The target is a bacterial CheY-like chemotaxis protein.

Target sequence: MNTEETNADVLLVEDSLEDAELICRAMRKAGLGSRQHIARDGAEALDFLFPADSSKRSPPRLRLVLLDLKLPKVSGLEVLQRLKQDEHTRHFPVVVLTSSLEHVDVARCYALGVNSYLVKSMDPDHFSRTVQSAAKYWLQLNLALF

Starting binder: MPSFKEIVIEQIEELIERFKELAEEYGGDNPDPQLYLEFAEELSEEIRANENMSDDEWVELLQLINEAQVAIAEGPEAAEEKLEEIREFLEEH

All structures here are computed, as is every judgement of how a change affects binding; nothing is measured.

The I7G/N66M mutant, set against the template (the best design so far, here the starting binder), is a far weaker predicted binder. In the template, I7 on binder helix 1 rests against target Y110, while N66 on helix 3 hydrogen-bonds to Y110 and to the backbone of target Y117. Glycine offers no side chain for packing, and methionine cannot reproduce those bonds. No reliable pose emerges, and the template stays.

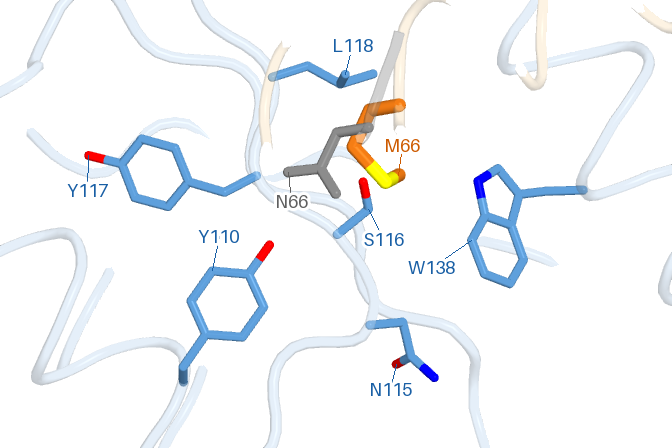
N66M overlaid on the earlier pose near target Y110 and Y117, with the old side chain gray, the new one orange and target residues blue. The close-ups each come from a single predicted structure, whose polar contacts are dashed; a bond that most other predictions lack is treated as absent in the text.

Under R18D/L62D/E74P, interaction with the target is predicted to be strongly disfavoured. Binder R18 on helix 1 had hydrogen-bonded to target Y137; on helix 3, L62 lay against target Y110 and E74 bonded to target S133. The mutant cannot be placed with confidence, plausibly because it puts charge against an aromatic ring and proline into a helix.

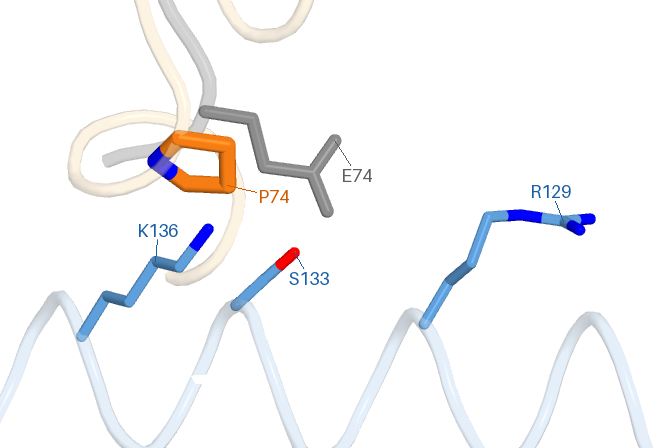
E74P overlaid on the earlier pose, with target R129, S133 and K136.

Carrying Y26H/D55E/D56M, the binder is impaired in modelled binding. Its loop residue Y26 had leaned on target A144, whereas the smaller histidine only grazes target L143 and F146. On helix 3, position 55 skims target H103 with either acid, and M56 gives up the aspartate's hydrogen bond to that histidine. Either loosened contact could contribute.

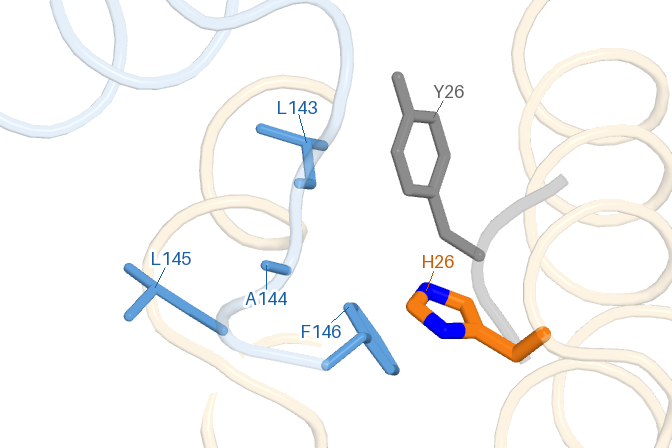
Y26H with target L143, A144 and F146.

I7M/V59A is likely a major setback for predicted binding. Binder I7 and V59, the latter on helix 3, had covered target Y110 and H103 respectively. Trading these compact, branched side chains for a flexible one and a short one may spoil the fit, though the model gives no dependable pose to check.

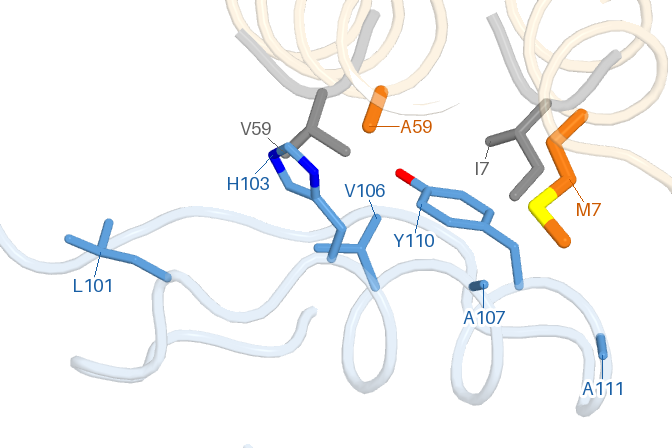
I7M/V59A with target H103, V106 and Y110.

Predicted affinity for V70E/A73N/E74R shows a steep decline from the template. On binder helix 3, V70 had nestled among target S133, A134 and Y137, with A73 against target K136 and Y137. The arrangement of the mutant is uncertain. It may suffer from polar groups in these close quarters, or from replacing the acid that bonded to S133 with a positive charge near K136.

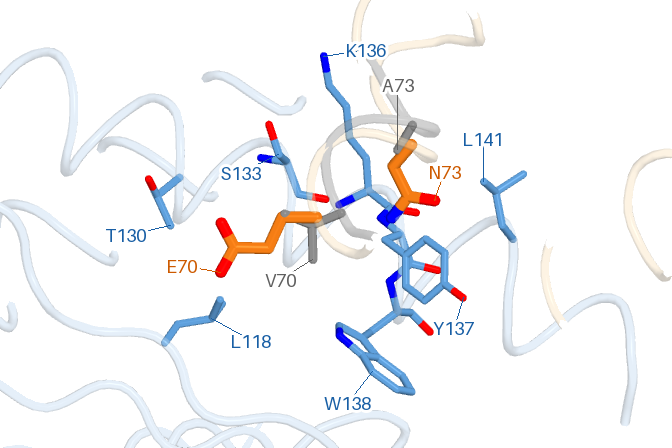
V70E/A73N overlaid on the earlier pose, with target S133, K136 and Y137.

The M1L/E74D mutant is predicted to bind more avidly than the template. Leucine at the binder's N-terminus lies against target A107 and R108, as methionine did. D74 keeps the hydrogen bond to target S133 and adds a salt bridge to target K136, suggesting that the shorter acid positions its charge better. The credit cannot be divided between the swaps, and both pass into the new template.

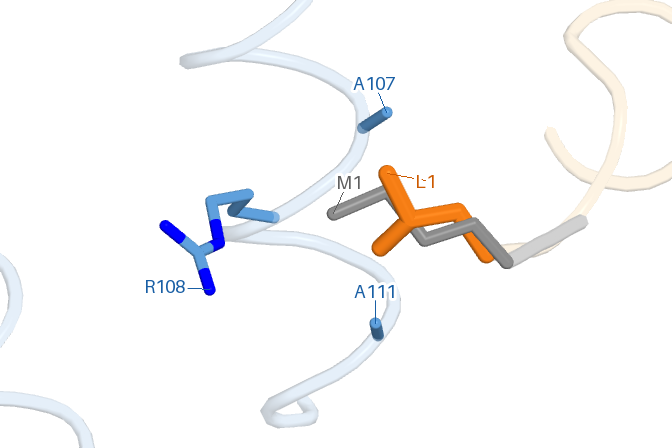
M1L with target A107, R108 and A111.

The I7W/I72V mutant, set against this new template, is a much weaker binder in the prediction. Tryptophan brings a broad ring where binder I7 met target Y110, and valine shortens the helix 3 side chain that touched target Y137 and F146. Crowding at one site or a gap at the other is conceivable, but the pose remains unresolved.

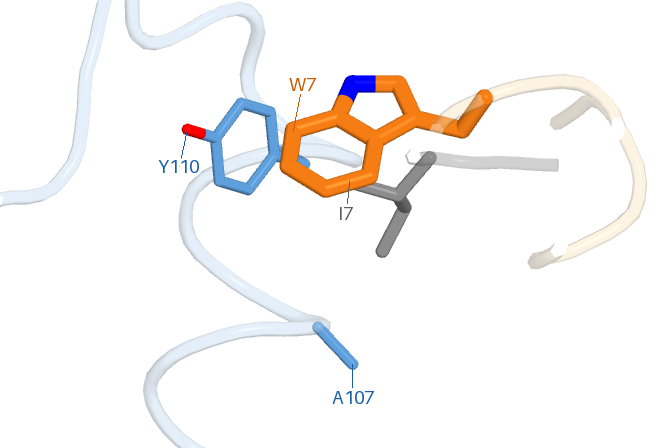
I7W overlaid on the earlier pose, with target A107 and Y110.

Under P2I/L22T, interaction is expected to be disfavoured. Binder P2, in the opening loop, had rested on target A111; isoleucine finds no lasting partner, and neighbouring L1 loses target R108. On helix 1, the smaller, more polar T22 touches target L141 in place of F146. Reduced nonpolar coverage at both sites may explain the decline.

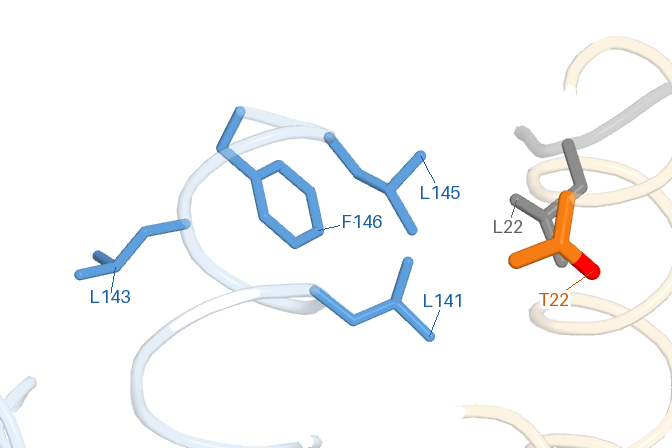
L22T with target L141, L143 and F146.

Carrying I7V/D55Y, the binder is severely impaired in computed binding. Its V7 still meets target Y110, and Y55 now leans on target H103, which aspartate had only brushed. These contacts do not explain so large a drop.

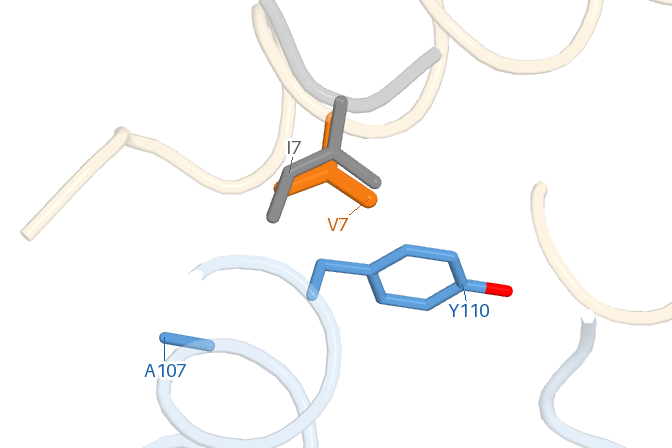
I7V with target A107 and Y110.

V70A/A73K/P76Y is likely a large setback for modelled binding. The binder loses bulk at position 70, beside target A134 and Y137, and gains a long cation at 73, beside target K136. Tyrosine replaces the helix 4 proline that touched target F146. A cavity, repulsion or crowding could each matter, and no trustworthy pose is available to distinguish them.

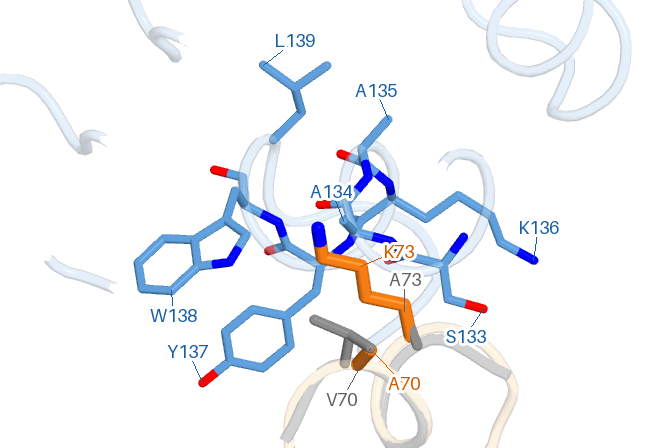
V70A/A73K overlaid on the earlier pose, with target A134, K136 and Y137.

Expected affinity for I7Y/Q11I/Q69H falls far below the template's. Binder I7 and Q11, a turn apart on helix 1, had both lain against target Y110, while Q69 on helix 3 packed against target Y137 and hydrogen-bonded to it. Histidine's rigid ring may not match glutamine's reach, but the swaps alter the surroundings of both tyrosines, and the complex cannot be modelled reliably.

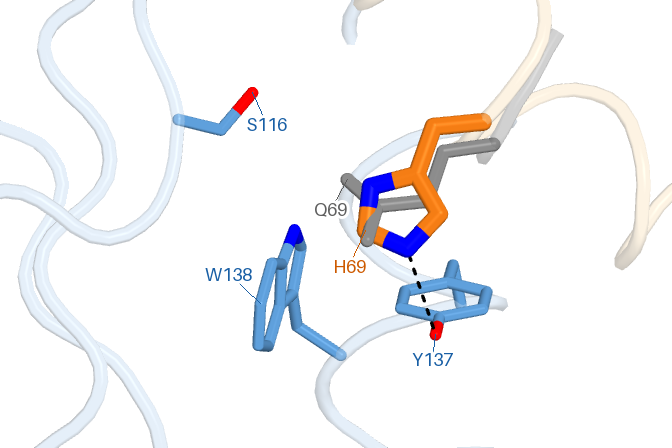
Q69H with target S116, Y137 and W138.

The R18M/L62F/P76K mutant is predicted to bind far less avidly than the template. Binder M18 touches target Y137 without arginine's hydrogen bond, and K76 leaves target F146. F62 spreads beyond target Y110 to L101, V106 and Y117. The binder shifts, gaining contacts such as I7 with target V106, but parting F4 from target A107, L22 from F146 and D56 from H103. The larger ring may be displacing the helix.

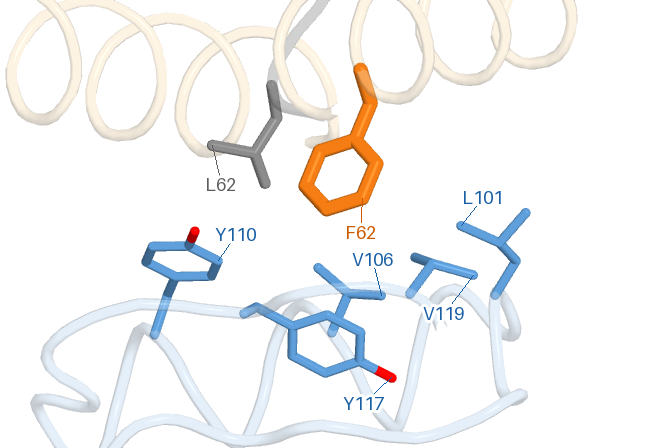
L62F with target L101, V106, Y110 and Y117.

The Y36M/L62Q mutant, set against the template, is a far weaker computed binder. It removes the ring on binder helix 2 that met target F146 and puts a polar amide where leucine covered target Y110. Both swaps could erode hydrophobic packing, although no convincing pose is found.

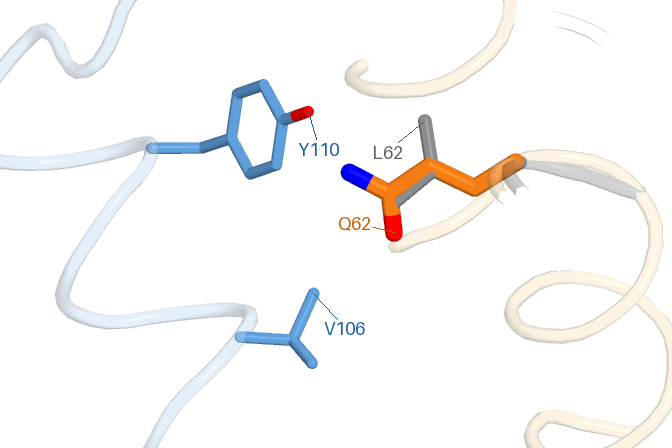
L62Q overlaid on the earlier pose, with target V106 and Y110.

Under N66R/E67K, interaction is predicted to be heavily disfavoured. Binder N66 had bonded to target Y110 and the Y117 backbone, while adjacent E67 only skirted target H126. Arginine can donate hydrogen bonds but is probably too long for asparagine's place. With the pose uncertain, the charge reversal at 67 cannot be discounted.

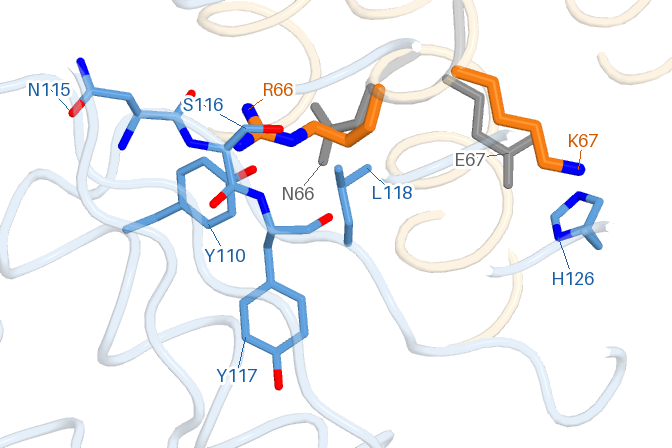
N66R/E67K overlaid on the earlier pose, with target Y110, Y117 and H126.

Carrying N66W/A73W, the binder is greatly impaired in predicted binding. Its W66 lies against target S116, L118, A134, Y137 and W138 but forfeits asparagine's hydrogen bonds. W73 keeps target Y137 and exchanges K136 for L141. The pose moves: binder V59 reaches target L101, while F4, L22 and D56 lose A107, F146 and H103 respectively. Extra surface apparently does not compensate for the lost fit.

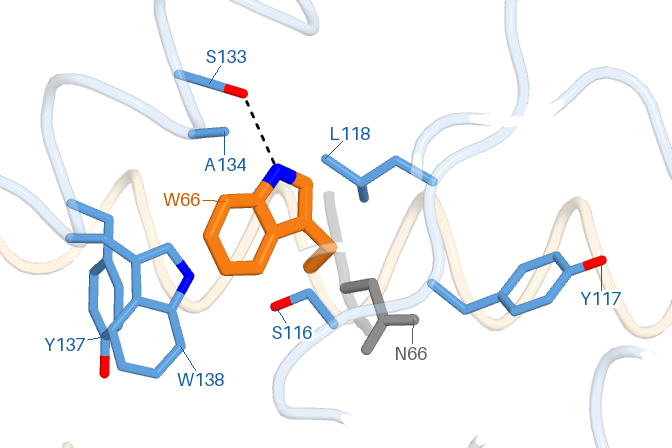
N66W with target S116, L118, Y137 and W138.

P2V/L62M is likely a serious setback for computed binding. Binder V2 retains target A111, and M62 extends from target Y110 to V106 and Y117, yet L1 loses target R108 and L22 loses target F146. These modest changes hardly account for the size of the decline, and the M1L/E74D template remains.

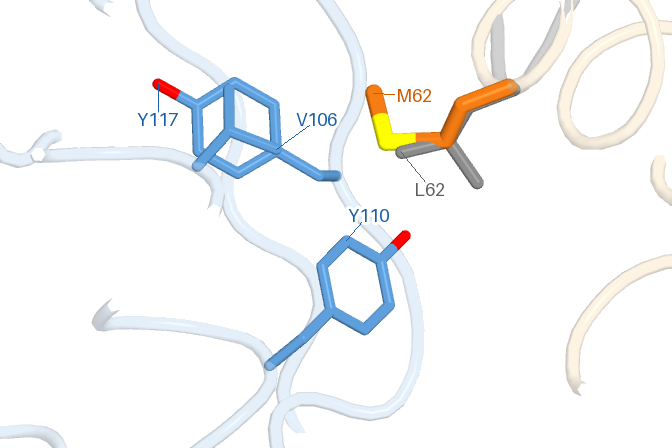
L62M with target V106, Y110 and Y117.

Predicted affinity for F4M/E17G/V70I shows an improvement over the template. On binder helix 1, M4 keeps target H103 and V106 but releases A107, and position 17 has no stable target contact before or after. I70 meets target S133, A134 and Y137 as valine did, perhaps filling the space more fully. Binder D55 settles against H103 and V59 gains V106, while D56 loses its hydrogen bond to H103. No swap can be credited alone, and all are kept.

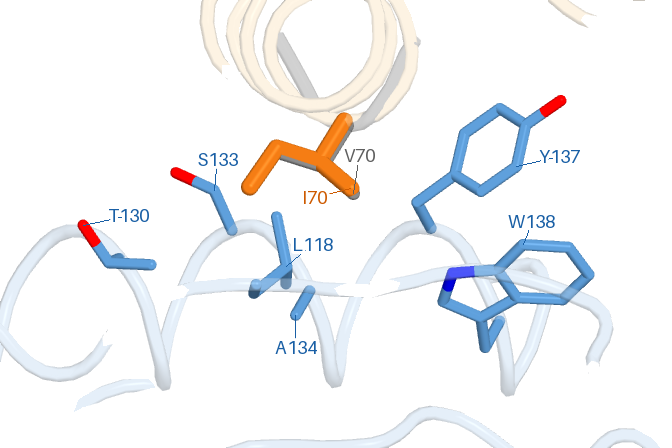
V70I with target S133, A134 and Y137.

The best design overall is therefore M1L/F4M/E17G/V70I/E74D, with a confidently modelled interface and better predicted binding than the starting binder.

Final binder: LPSMKEIVIEQIEELIGRFKELAEEYGGDNPDPQLYLEFAEELSEEIRANENMSDDEWVELLQLINEAQIAIADGPEAAEEKLEEIREFLEEH

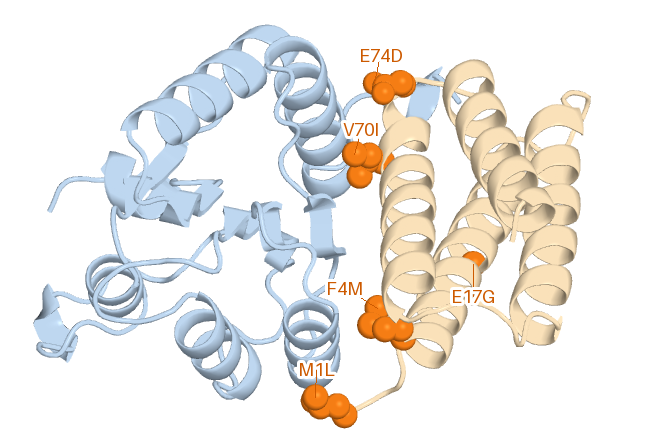
The final complex, with the target pale blue, the binder pale orange and side chains that differ from the start as orange spheres.

The predictions favour a binder that fits closely around target Y110 and Y137, though every mutant combines swaps, so preferences at single positions are inferred. Around Y110, they favour binder I7, Q11 and L62, together with N66, whose short amide hydrogen-bonds to the tyrosine and the Y117 backbone. Binder Q63 adds bonds to the backbone of the same target strand. Every mutant that replaces I7, L62 or N66 fares much worse in the models, even when the change is conservative.

Around Y137, the predictions favour a hydrogen-bonding glutamine at binder position 69, a branched hydrophobic residue at 70, a small alanine at 73 and a long R18 alongside. An acid at 74 suits target S133 and K136, with aspartate forming the salt bridge. Nonpolar binder residues complete the interface: L1 at target A107 and R108, M4 and V59 at H103 and V106, and F19, Y36, I72 and P76 at F146.

The models argue against polar substitutes at binder positions 62 and 70, positive charge facing target K136, and large rings at 7, 62, 66 or 73. Mutants that touch more of the target while shifting the pose are predicted to bind much less well than the snugly fitted template.